# Nanobody replacements at the surface of a cyclic nucleotide-binding protein

The target is a cyclic nucleotide-binding domain-containing protein from Rhodobacterales. Its site consists of strands and adjoining loops, where lysines and aspartates lie among aliphatic side chains.

Target sequence: MKSKKDINIWDPNEIVYKAGDKSVSAYLVLDGSAEIISADGVKLNSFGPNELFGEASLVLKSDRTVSVVAGPTGLSAKVISSANLRKRLQKDVFLSALVRKLETRLITANQKIDALSQKTKKSK

Starting binder, a 114-residue nanobody: DVQLQESGGGLVQAGGSLRLSCAASGSDDEFVVMGWWRQAPGKEREFVARIDYFGRTLLADSVKGRFTISIDSAENTLALQMNRLKPEDTAVYYCFAVDEERYWGQGTQVTVSS

Modelled complex:
């Protein structure tokens, strides 16, 4: 991985971060793709240009829950540091409240998805 | 503001060569990535090649060993040298460049006859 200003450039299939890593930044995809991989090694999702990833664990102040690798054409992404994000949110009380509300909705939705996934495994 | 213009497309017999060029205008800064995608009729755009700010190159498996991507520093232009062309290389070739935003050219037609 190499950097120009606040843009990181990964080679194809290069690890961006692993599950269990400390959450230090979010990323906005500029070119290529970010491949989301579960702790079990299952490919969950792929994010392309203009999509954001790594934001949830930043907002939750938690370790990474998934791994991310650069896609088959590589990955270029703008780096959004947790410090920079927090600084911008502190300057705008309305935006900070909005982000917190959306975060809560996301956590609730993910918990419902986890519950439904367990039912599917049990019921076959 | 930023504009990309492709050139060098055309009709060529299988086994032949073409050199595509992409000129960028309206940029005050160097791009972090430049490259080429192509689109054949009825298919989605497919990655061909890219070069990053540090000179690292990547080519799609289907074109490795036949295509070469480079930046012409004298002309400040992106180039794609295409050798041993095949009918399956027939497509519209689009230049792209990335800074903090993503830019596309208008495309240039490459047709490879058998």
């Amino acid at each position: 991985m190499k950097s120009k200003k606040d843009i990181n450039i990964w080679d194809p299939n290069e690890i961006v971060y692993k599950a269990g890593d400390k959450s230090v930044s979010a990323y906005l995809v500029l070119d290529g793709s970010a491949e989301i991989i579960s702790a079990d090694g299952v490919k969950l999702n792929s994010f392309g240009p203009n999509e954001l990833f790594g934001e949830a664990s930043l907002v939750l102040k938690s370790d990474r829950t998934v791994s991310v690798v650069a896609g088959p054409t590589g990955l270029s992404a703008k780096v959004i540091s947790s410090a920079n994000l927090r600084k911008r949110l502190q300057k705008d009380v309305f935006l900070s409240a909005l982000v917190r509300k959306l975060e809560t909705r996301l956590i609730t939705a993910n918990q419902k998805i986890d519950a439904l996934s367990q039912k599917t495994k049990k019921s076959k | 503001d930023v504009q990309l213009q492709e050139s060098g497309g055309g009709l060529v017999q299988a086994g032949g060569s073409l050199r595509l060029s992409c000129a960028a205008s309206g940029s005050d800064d160097e791009f972090v990535v430049m490259g080429w995608w192509r689109q054949a009729p009825g298919k989605e755009r497919e990655f061909v090649a890219r070069i990053d700010y540090f000179g690292r190159t990547l080519l799609a498996d289907s074109v490795k060993g036949r295509f070469t991507i480079s930046i012409d520093s004298a002309e400040n232009t992106l180039a794609l040298q295409m050798n041993r062309l095949k009918p399956e290389d027939t497509a519209v070739y689009y230049c792209f460049a990335v800074d903090e935003e993503r830019y596309w050219g208008q495309g240039t037609q490459v047709t490879v006859s058998s």

All structures and outcomes here are computed, and none is measured. Numbering is sequential along each chain and follows no antibody scheme. Each candidate is built from, and compared with, the incumbent, the best design so far.

## CDR2, CDR3 and the target's charged residues

The predicted affinity of E100F is compromised. In CDR3, E100 forms a salt bridge with target K78, although it lies near the like-charged target D6. Phenylalanine removes the charge, and the candidate cannot be placed reliably, suggesting that the attraction outweighs the repulsion.

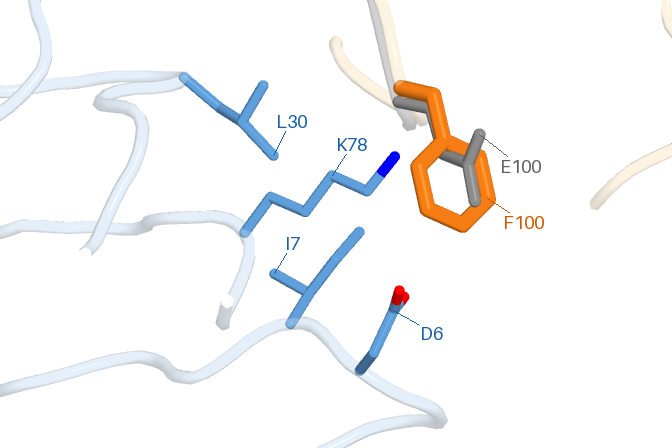
E100F, with the old side chain in gray, the new one in orange and target D6, I7, L30 and K78 in blue. Throughout, dashed lines are the polar contacts of just the one model drawn; only those that persist from model to model count as bonds in the text.

For Y53Q/E100N, modeled binding worsens. The pair removes both the CDR2 ring resting against target K4 and the charge paired with target K78. No dependable complex emerges, and the two effects cannot be separated.

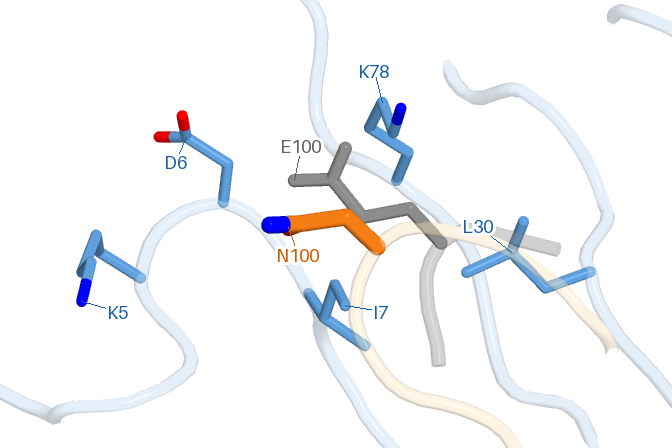
E100N beside target K5, D6, I7, L30 and K78.

In this model, Y53D appears to leave the binder far worse at binding. Aspartate could in principle pair with target K4, but no clear binding mode results. The tyrosine's packing against that lysine probably matters more than an opposite charge.

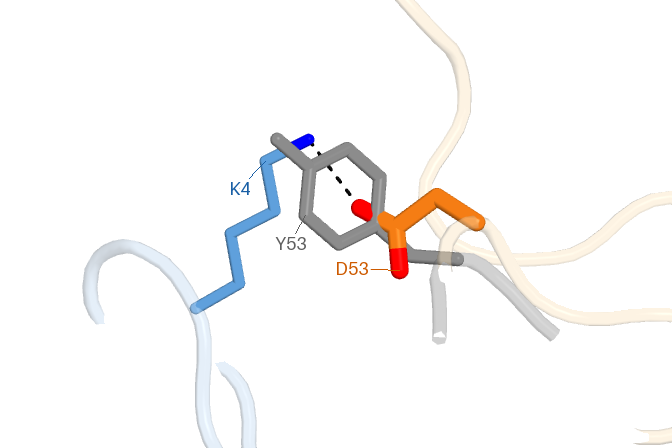
Y53D beside target K4.

Modeling suggests that with R56E/V98R the binder loses much of its affinity. In CDR2, R56 forms a salt bridge with target D11 and a hydrogen bond to the target I9 backbone, while V98 in CDR3 lies against target L30 and D31. The new geometry is uncertain, but glutamate may repel target D11 and arginine may be too large for the valine's space.

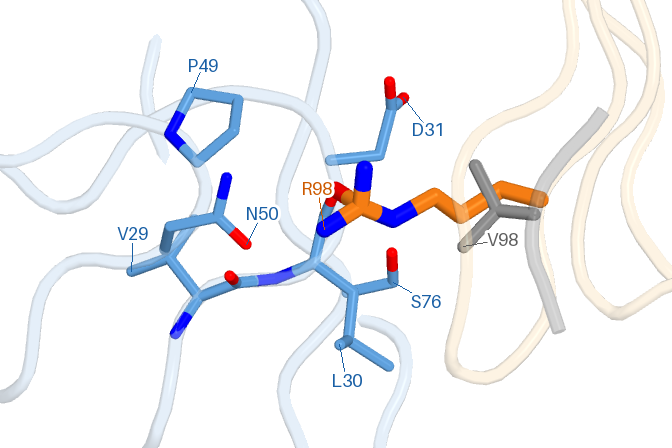
V98R among target L30, D31, P49 and S76.

## CDR1 and the surrounding packing surface

The V32A/R56A change is predicted to help binding, and this candidate becomes the incumbent. In CDR1, A32 keeps the valine's contacts with target K4 and I7 but releases target I9, as does binder F54. A56 gives up the arginine's bonds but also removes a positive charge beside target K2.

Elsewhere on the binder, V33 now meets target I9, framework W37 hydrogen-bonds to target D31, and D29 gains a salt bridge with target K4. Smaller side chains may let the surfaces settle together, though neither replacement can be credited alone.

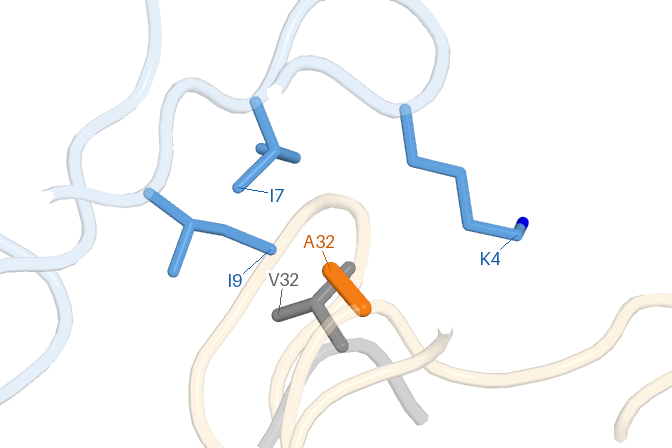
V32A beside target K4, I7 and I9.

With V98L on the binder, predicted binding falls far below the incumbent's. Valine rests against target L30, whereas the leucine candidate finds no trustworthy placement. Together with the earlier arginine pair, this suggests little room for a longer side chain, even a hydrophobic one.

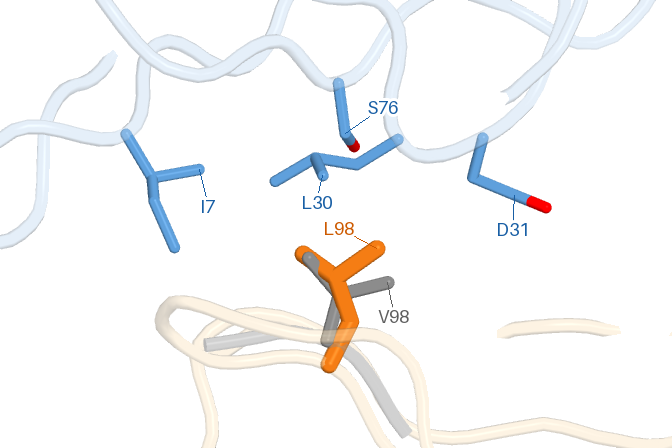
V98L among target I7, L30, D31 and S76.

Computed affinity for F96A is reduced. The CDR3 ring lies against target D31, while alanine makes no lasting contact. Binder W37 loses its bond to that aspartate, A32 leaves target K4, and R50 moves its hydrogen bond from the backbone of target W10 to that of target T73. The ring may therefore help position its neighbors.

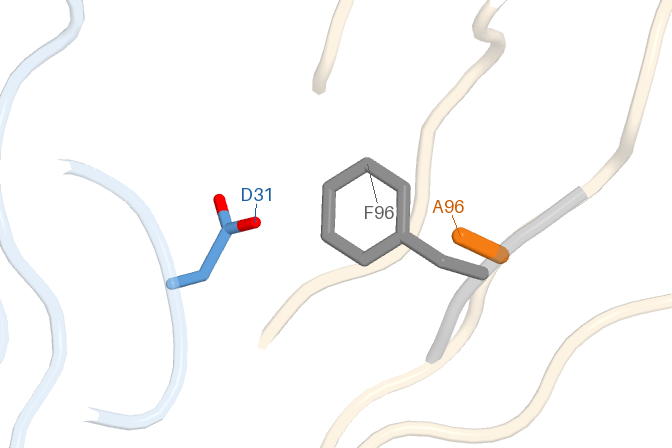
F96A beside target D31.

For the CDR2 pair F54W/L58V, predicted binding worsens. Tryptophan adds target K4 to the existing contacts with target K2 and S3, and valine still reaches target P12 and T73. However, binder R50 trades its salt bridge with target D11 for a bond to the target T73 backbone, and binder D52 leaves target I9. These losses may outweigh the added packing.

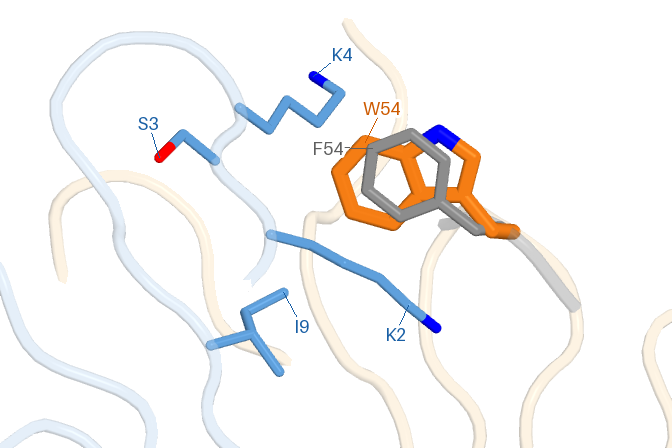
F54W beside target K2, S3, K4 and I9.

## CDR3 around target L30

In this model, D99L/E101Q appears to leave the binder better at binding, and both replacements are carried forward. Before and after, position 99 only grazes target I7 and L30, and position 101 only target L30. Binder D29 loses its salt bridge with target K4, so the contacts do not explain the gain. Removing two negative charges near a hydrophobic patch is one possible cause.

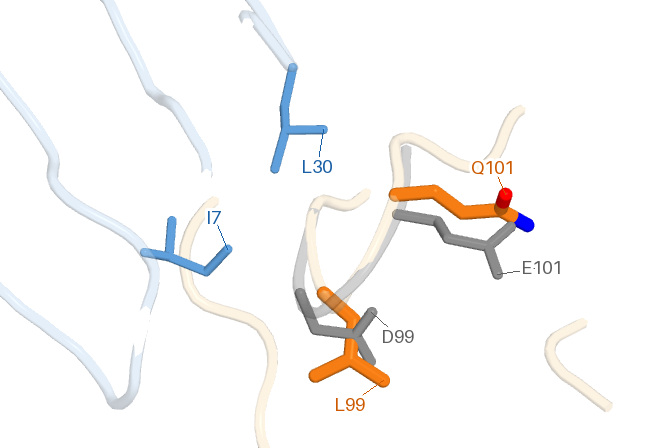
D99L/E101Q beside target I7 and L30.

Modeling suggests that L99M/Q101V costs the binder affinity. Both positions keep their marginal contacts, while binder E30 exchanges a backbone hydrogen bond with target K4 for a salt bridge. These small differences offer no clear explanation.

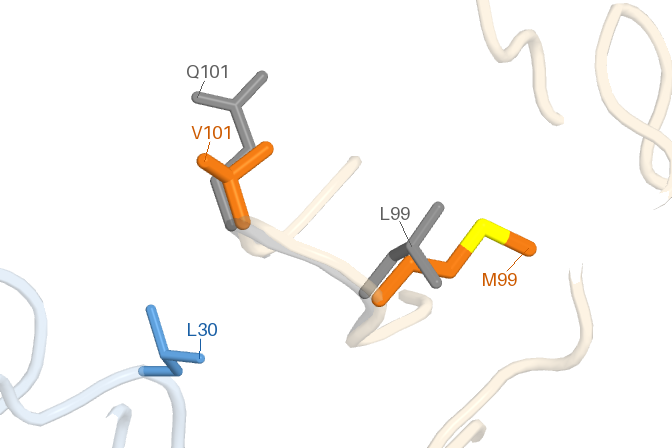
L99M/Q101V beside target L30.

The Y53I/L99A change is predicted to hurt binding severely. It removes the ring against target K4 and shortens a side chain near target I7 and L30, leaving no well-defined complex. The result agrees with earlier losses of Y53, although L99A may contribute.

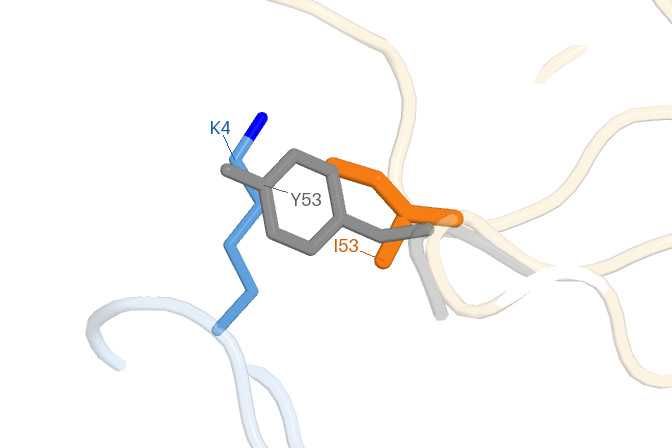
Y53I beside target K4.

With F96A/R102I on the binder, computed binding is sharply down against the incumbent. R102 forms a salt bridge with target D31, bonds to the target L30 backbone and packs against both residues and target P49. Isoleucine retains only the packing with target L30, and A96 again loses target D31. The binder's R50 salt bridge and D52 packing also disappear. The drop exceeds that of F96A alone, which implicates the arginine, although the incumbents differ.

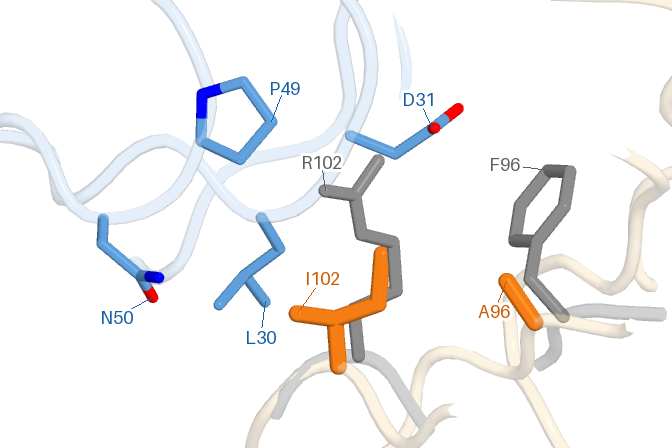
F96A/R102I among target L30, D31, P49 and N50.

## CDR1 and CDR2 along the target's N-terminal segment

Predicted affinity for A32I/L58I is diminished. I32 adds a contact with target I9 while binder V33 loses its own, and I58 keeps target P12 but loses target T73. Binder V98 gains packing with target D31, but the hydrogen bonds of binder E30 and W37 disappear. Bulk at position 32 may partly reverse the earlier settling.

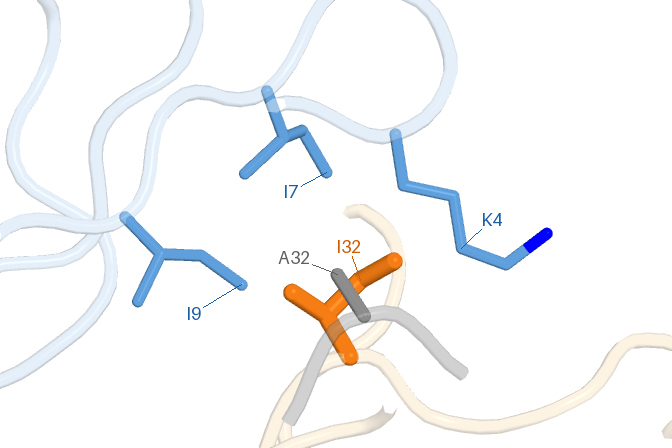
A32I beside target K4, I7 and I9.

For F54L, modeled binding improves, making this candidate the incumbent. Leucine stays against target K2 but releases target S3, whose backbone now hydrogen-bonds to binder Y53. Binder E30 exchanges its backbone bond with target K4 for packing and a salt bridge, while binder D52 leaves target I9. A smaller side chain may let its neighbors fit better, consistent with the earlier tryptophan pair.

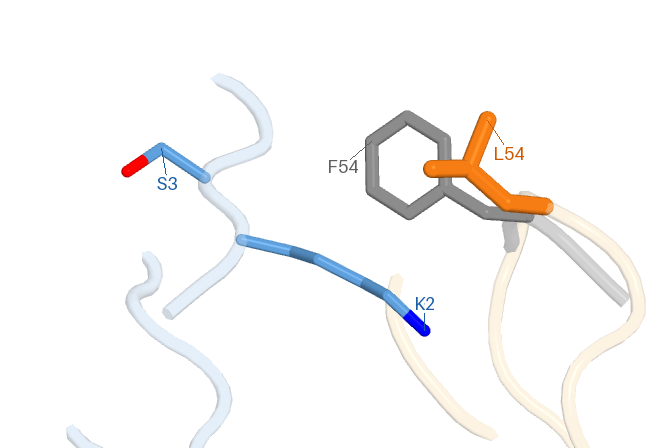
F54L beside target K2 and S3.

In this model, F31W/D52E appears to leave binding about the same, so the incumbent stays. In CDR1, F31 scarcely reaches target K4, whereas W31 makes a backbone hydrogen bond to it. E52 keeps the aspartate's salt bridge with target K2 and adds packing against target K2 and I9. The added contacts bring no evident benefit.

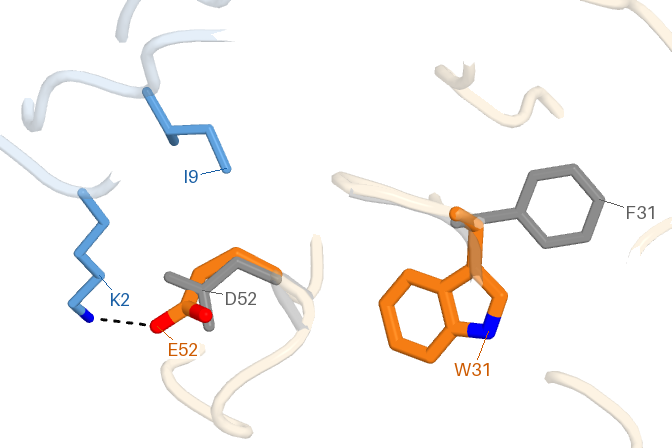
F31W/D52E with target K2 and I9.

Modeling suggests that with V33W/E100L the binder suffers a large loss of affinity. Where valine packs only against target I9, tryptophan also reaches target D31, G74, L75 and S76. It takes over the hydrogen bond to target D31 from binder W37, and binder A32 loses target K4 and I7. Position 100 remains peripheral. The large ring may wedge CDR1 out of place, but the lost glutamate could also matter.

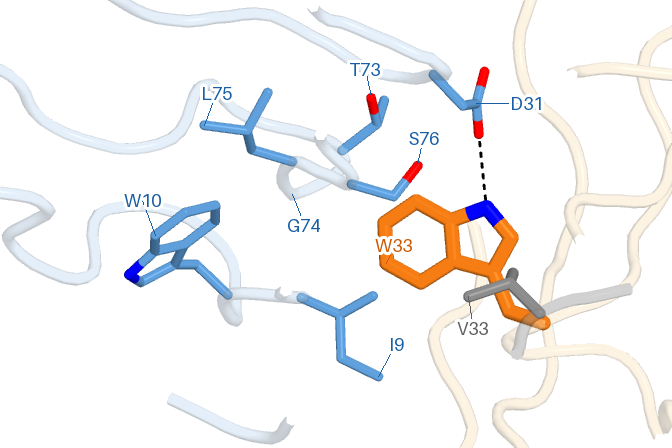
V33W among target I9, D31, G74, L75 and S76.

## The assembled interface

The best design carries V32A/F54L/R56A/D99L/E101Q. It is predicted to bind far better than the starting nanobody, with moderate confidence in the modeled interface.

Final sequence: DVQLQESGGGLVQAGGSLRLSCAASGSDDEFAVMGWWRQAPGKEREFVARIDYLGATLLADSVKGRFTISIDSAENTLALQMNRLKPEDTAVYYCFAVLEQRYWGQGTQVTVSS

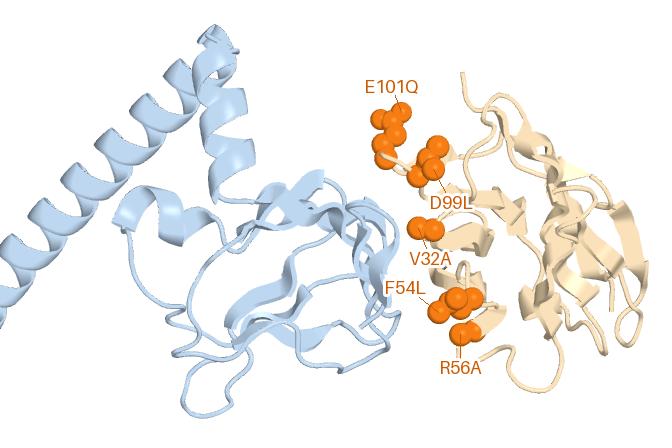
The final complex, with the target in pale blue, the binder in pale orange and side chains that differ from the start as orange spheres.

Along the target's N-terminal segment, the predictions favor acidic binder residues D29, E30 and D52 opposite target K5, K4 and K2, respectively, with aromatic Y53 against target K4 and R50 paired with target D11. Around target D31, they favor the binder's R102 salt bridge, F96 ring and W37 hydrogen bond. Compact binder residues A32, V33 and V98 meet target I7, I9 and L30, while L54 rests on target K2, and F47 and L58 cover target T73.

A56, L99 and Q101 are favored too, but only as members of paired replacements. The predictions argue against enlarging positions 32, 33, 54 or 98 and against replacing Y53, F96, E100 or R102, although several of these cautions also rest on pairs. Overall, they favor modest side chains that preserve neighboring interactions over larger ones that merely add contacts.